Mutating a nanobody against a bacterial anti-sigma factor antagonist

The target was a bacterial anti-sigma factor antagonist: MASDVTRFNIQTIDGVTIAKFIDNRILDEATIQVIGEQMYRLVDDHGLRKVVLDFESVEHLSSAALGKLINMKKKMDAAGGQLAMCSLRSELLKIFKVTKLTKVFDIHASVEKALKGF

The starting nanobody, numbered sequentially rather than by an antibody scheme, was: EVQLLESGGGEVQPGGSLRLSCAASGFTDRVLVSSWYRQAPGKQREWVSEIILGEYTFYAESVKGRFTISRDNAKNTLYLQMSSLRAEDTAVYYCAKLELSEQLDAKEHWGQGTLVTVKP

Every structure and every effect on binding described here was computed, and none was measured.

The first mutant was D29F/E102P. Binder D29, in CDR1, had no steady partner, while E102, in CDR3, made hydrogen bonds to target S63, including through its backbone. Predicted binding was essentially unchanged, and the start remained the working design. F29 found no partner either, and P102 still bonded to target S63 through its backbone, suggesting that the glutamate side chain was dispensable.

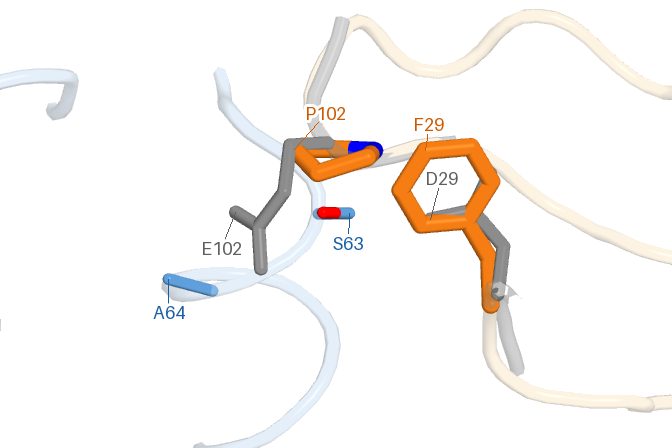
E102P and D29F with target S63 and A64, showing old side chains in gray, new ones in orange and target residues in blue. In every panel, a dashed line is a polar contact in that particular model; the text follows the consensus of the predictions, so the two can differ.

F58L/L100I altered two hydrophobic binder residues: F58 in CDR2 lay against target K103, and L100 against target T99. The mutant came out far behind in the prediction and was dropped. The model could not place it reliably. An aromatic ring may cover a lysine's hydrocarbon stem better than leucine does, or isoleucine's branch near the backbone may have fitted poorly.

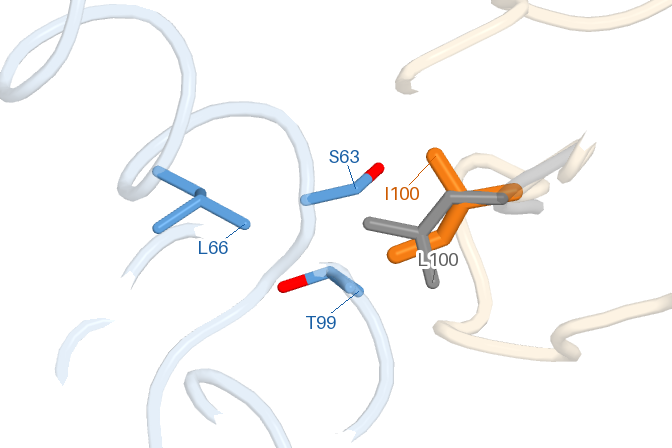
L100I overlaid on the earlier pose, with target S63, L66 and T99.

In Y56L/K107D, the binder's tyrosine had been hydrogen-bonded to target D77 and in contact with target V104, whereas its lysine had no lasting contact. The result was a large predicted loss. No dependable complex emerged, but removal of the tyrosine's ring and hydroxyl seemed the likelier cause.

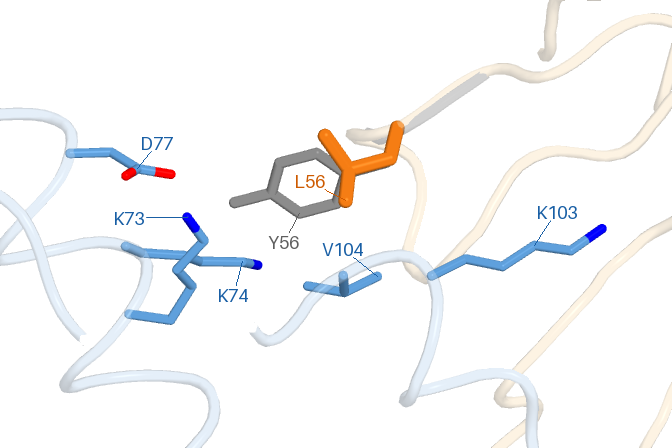
Y56L superimposed on the earlier pose, with target K73, K74, D77, K103 and V104.

Y56L/E102P replaced the same tyrosine along with the glutamate that bonded to target S63. By the model, this mutant was much less likely to bind, and its placement was uncertain. Since E102P had been tolerated earlier, suspicion again fell on Y56L.

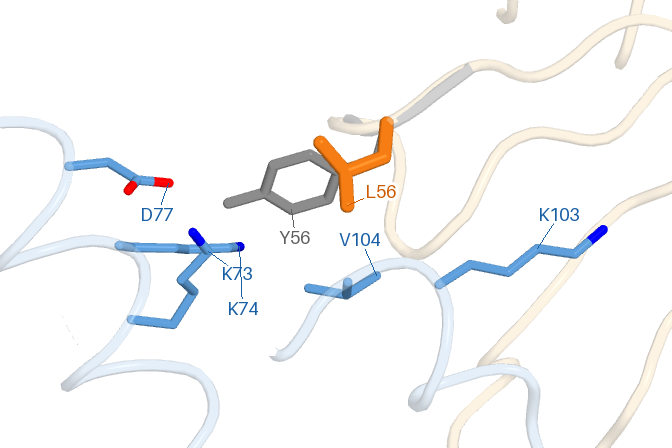
Y56L from Y56L/E102P, set on the earlier pose beside target K73, K74, D77, K103 and V104.

S101G/E102P changed neighboring CDR3 residues whose backbones both bonded to target S63. Predicted binding improved, and this became the working design. G101 only grazed target S63, while P102 made a backbone-to-backbone hydrogen bond with it. Binder L53 and L100 lost contact with target V104 and T99, respectively. The contacts did not explain the gain, though a flexible glycine beside a rigid proline may have suited the turn of the loop.

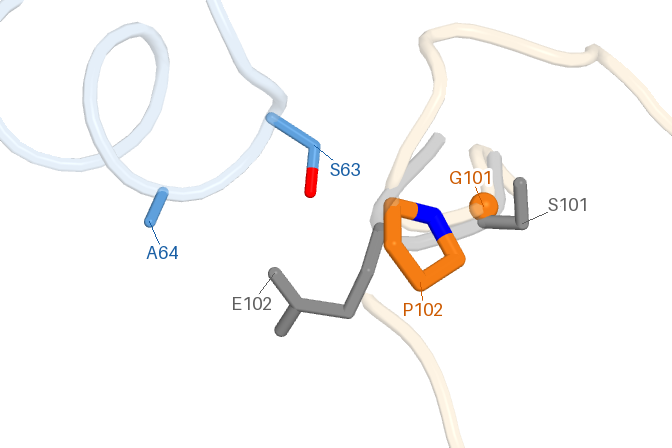
S101G and E102P beside target S63 and A64.

D29F/T57I put hydrophobic side chains at two binder positions that had no steady contact with the target. It came out about level in the prediction and was not kept. Neither new residue engaged the target, although binder L104 now reached target L66. Added hydrophobic surface presumably offers little unless something buries it.

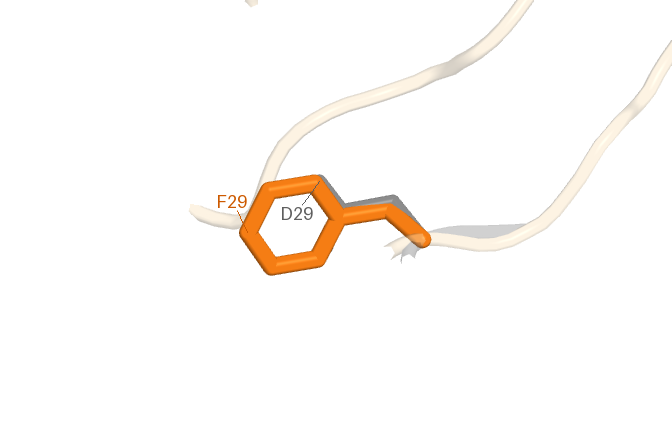
D29F, with no target residue near enough to draw.

E55G/T57I paired the same threonine replacement with removal of a CDR2 glutamate that only brushed target K74. This brought a predicted gain, and both mutations were carried forward. Neither new residue held a contact, but their surroundings shifted. The backbone bond to target K74 passed from binder L53 to G54, binder L53 reached target L66, and binder V33 reached target T99, while binder I52 left target K103 and V104. Glycine may have let CDR2 settle differently, although neither mutation was tested alone.

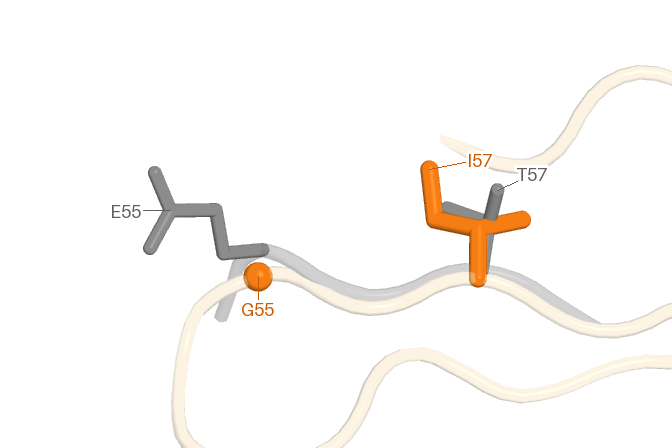
E55G and T57I, with the old binder overlaid on the new pose and no target residue near enough to draw.

L32R/L104I replaced two binder leucines, L32 resting on target T99 and L104 nestled among target L61, S62, S63 and I95. Predicted binding hardly moved, so the working design stayed. R32 skimmed target S63 and T99, and I104 retained target S63 and I95. Position 32 appeared forgiving, and a similarly sized aliphatic residue seemed adequate at 104.

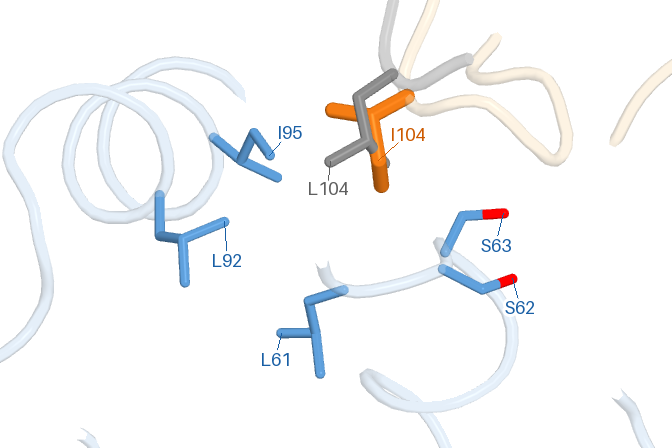
L104I among target L61, S62, S63, L92 and I95.

Y56L/F58Y changed two CDR2 aromatics. Binder Y56 by now lay against target I70, K74 and V104, and F58 against target K103. Predicted binding was sharply reduced. The nanobody adopted a different pose, with L56 on target K94, I95 and V98, and Y58 on target H60 and I95. This pointed once more to Y56 as an anchor, though F58Y may have contributed.

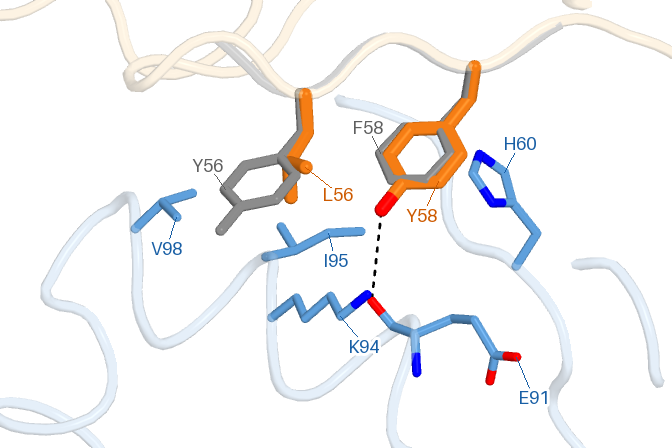
Y56L and F58Y, with the old binder overlaid on the new pose, near target H60, E91, K94, I95 and V98.

G101S/A106D restored the binder's original serine and added an aspartate, at CDR3 positions that then lacked steady contacts. The mutant came out far ahead in the prediction and became the working design. S101 regained its backbone hydrogen bond to target S63, while D106 made only glancing contact with target I95 and V98. Serine and proline together may have secured the loop, but the aspartate's share could not be separated.

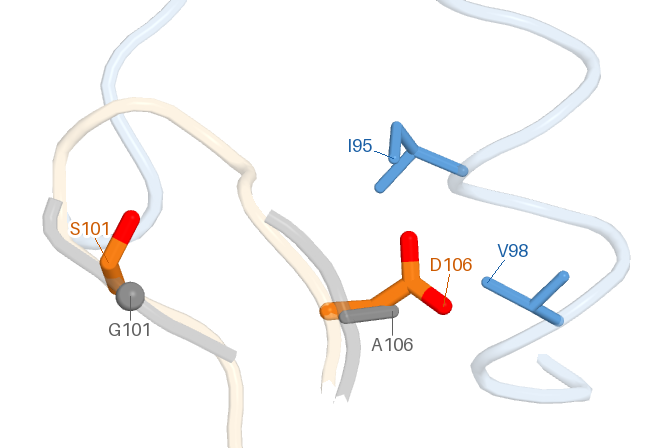
G101S and A106D, with target I95 and V98.

E50A/I52L altered two binder residues that leaned on target K100, with E50 also forming a salt bridge to target K103. A large predicted loss followed, and the model found no convincing arrangement. Removing a negative charge beside two lysines was a plausible cause, although leucine's different shape may also have mattered.

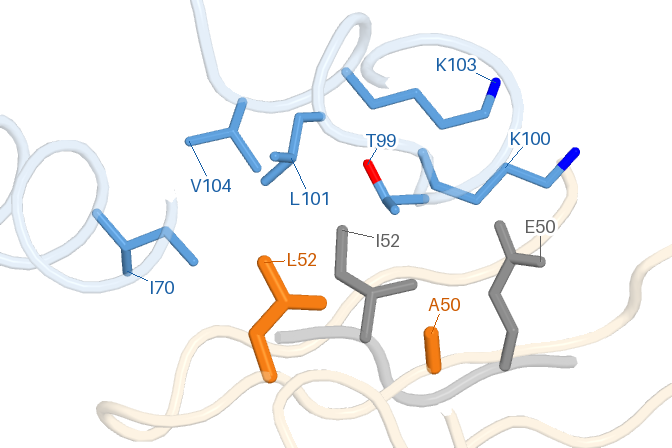
E50A and I52L, with target I70, T99, K100, L101, K103 and V104.

In I52E/G54L, the binder's isoleucine had touched target K100, and its glycine had bonded through the backbone to target K74. The mutant was far less likely to bind, by the model, and could not be placed with confidence. A nearby lysine apparently did not guarantee a welcome for glutamate, which is costly to bury. Alternatively, leucine may have distorted a turn that needed glycine.

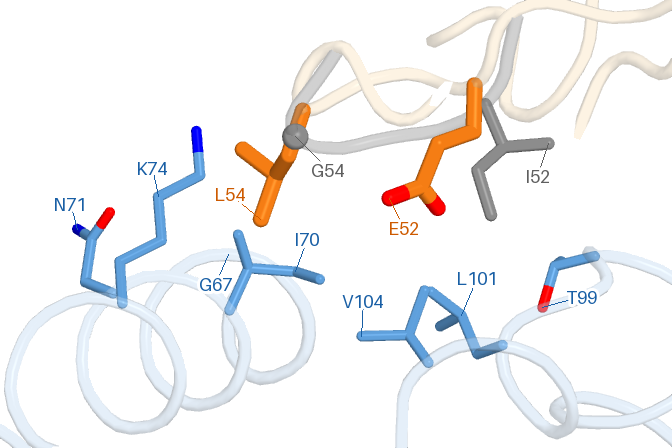
I52E and G54L overlaid on the earlier pose, with target residues including I70, K74, L101 and V104.

G54Q/P102I replaced that glycine and the binder proline whose backbone bonded to target S62 and S63. It fell far behind in the prediction. Q54 had no steady partner, and I102 scarcely reached the two serines. Binder E50, I52 and L53 gained contacts with target K100, K103 and L101, respectively, but binder L53 left target L66, and binder Y56 left target I70 and K74. Both original residues probably helped to position backbone for hydrogen bonding.

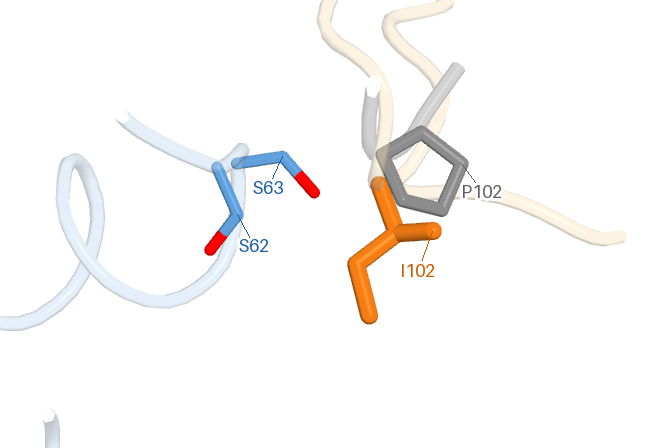
P102I beside target S62 and S63.

L53I/L104F changed binder L53, which sat on target L66 and I70, and binder L104, which sat on target L61, S63 and I95. Predicted binding was greatly reduced. I53 touched target I70 and L101, while F104 kept the leucine's partners and added target S62. Elsewhere, binder Y56, L100 and P102 lost their respective contacts with target I70, I95 and S62. The new shapes may have fitted only by displacing their neighbors.

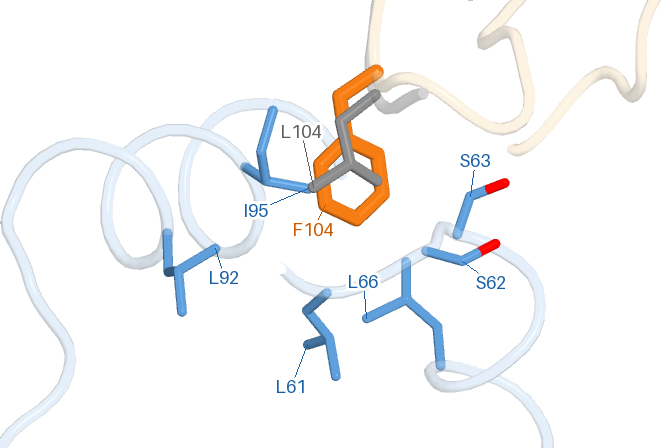
L104F among target L61, S62, S63, L66, L92 and I95.

L53Y/L104Q put more polar side chains in place of the same leucines, next to target I70 and I95. The predicted loss was large, and no reliable pose was available to inspect. Tyrosine may have been too bulky, or glutamine too polar, for these largely hydrophobic patches.

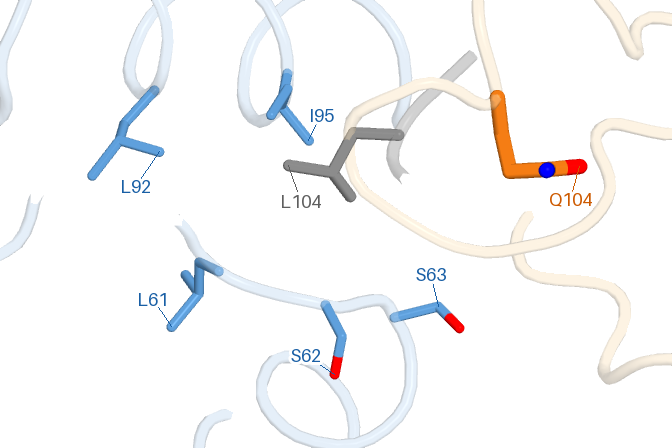
L104Q with target L61, S62, S63, L92 and I95.

L53M/L104W offered those two patches a flexible methionine and a large tryptophan instead of the leucines. It came out far behind the working design in the prediction. M53 preserved contact with target L66 and I70. W104 touched target L61, S62, S63, L66 and I95 and bonded to the backbone of target L61, but binder P102 lost its hydrogen bonds to target S62 and S63. The ring may have pried the loop away, so that richer contact at one residue cost more at another.

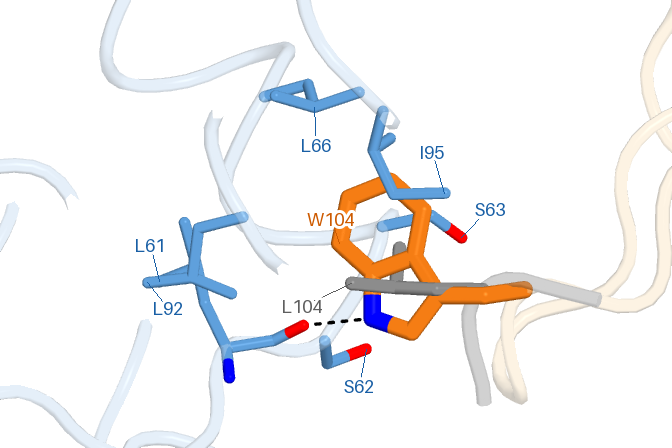
L104W among target L61, S62, S63, L66, L92 and I95.

F58D/L104K introduced charges where binder F58 had met target K103 and binder L104 had met target L61, S63 and I95. By the model, binding became much less likely, and no trustworthy complex was found. Aspartate could in principle pair with the lysine but would not cover its stem, and K104 probably put a charge in unsuitable nonpolar surroundings.

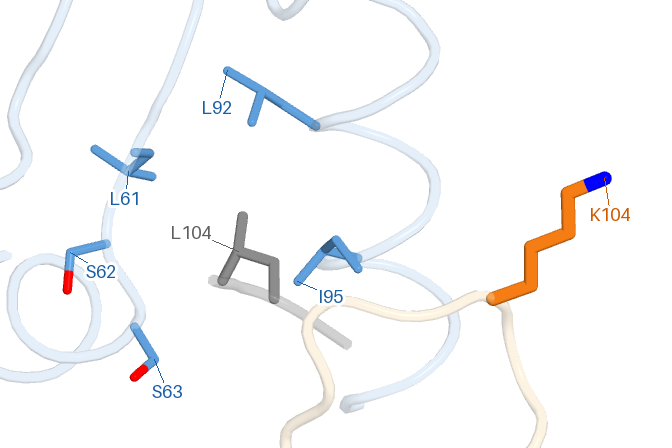
L104K overlaid on the earlier pose, with target L61, S62, S63, L92 and I95.

The best design overall carried E55G/T57I/E102P/A106D, had a confidently modelled interface and came out far ahead of the start in the prediction: EVQLLESGGGEVQPGGSLRLSCAASGFTDRVLVSSWYRQAPGKQREWVSEIILGGYIFYAESVKGRFTISRDNAKNTLYLQMSSLRAEDTAVYYCAKLELSPQLDDKEHWGQGTLVTVKP

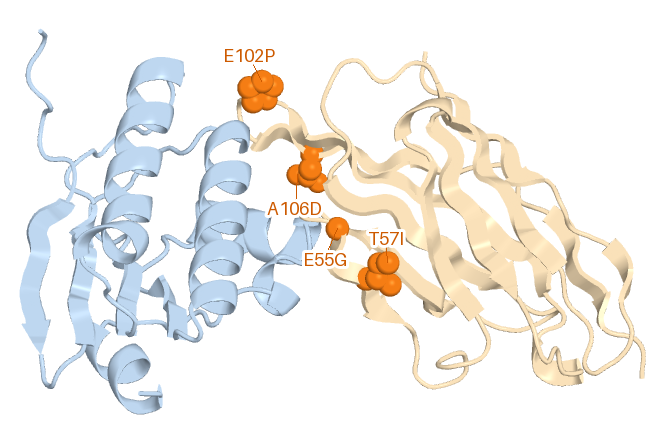
The final complex, with the target in pale blue, the binder in pale orange and side chains that differ from the start as orange spheres.

Because mutations came in pairs, the preferences of single positions remained inferences. In CDR2, the predictions favored an acidic E50 facing target K103, an aliphatic I52 against target K100, and leucine at 53 on target L66 and I70. They also favored glycines at 54 and 55, with the backbone of 54 bonding to target K74, and two aromatics: Y56 across target I70, K74 and V104, and F58 on target K103.

In CDR3, they favored S101 and P102 presenting backbone to target S62 and S63, with a medium-sized aliphatic residue, leucine or isoleucine, at 104 beside target I95. Binder V33, L98 and L100 supplied further nonpolar contact along the target stretch from I95 to K100, and binder D106 accompanied the largest predicted gain without a clear role. The predictions argued against removing the acid at 50 or the rings at 56 and 58, replacing I52, L53 or G54, and putting bulky, polar or charged side chains at 104, especially at the expense of the backbone hydrogen bonds nearby.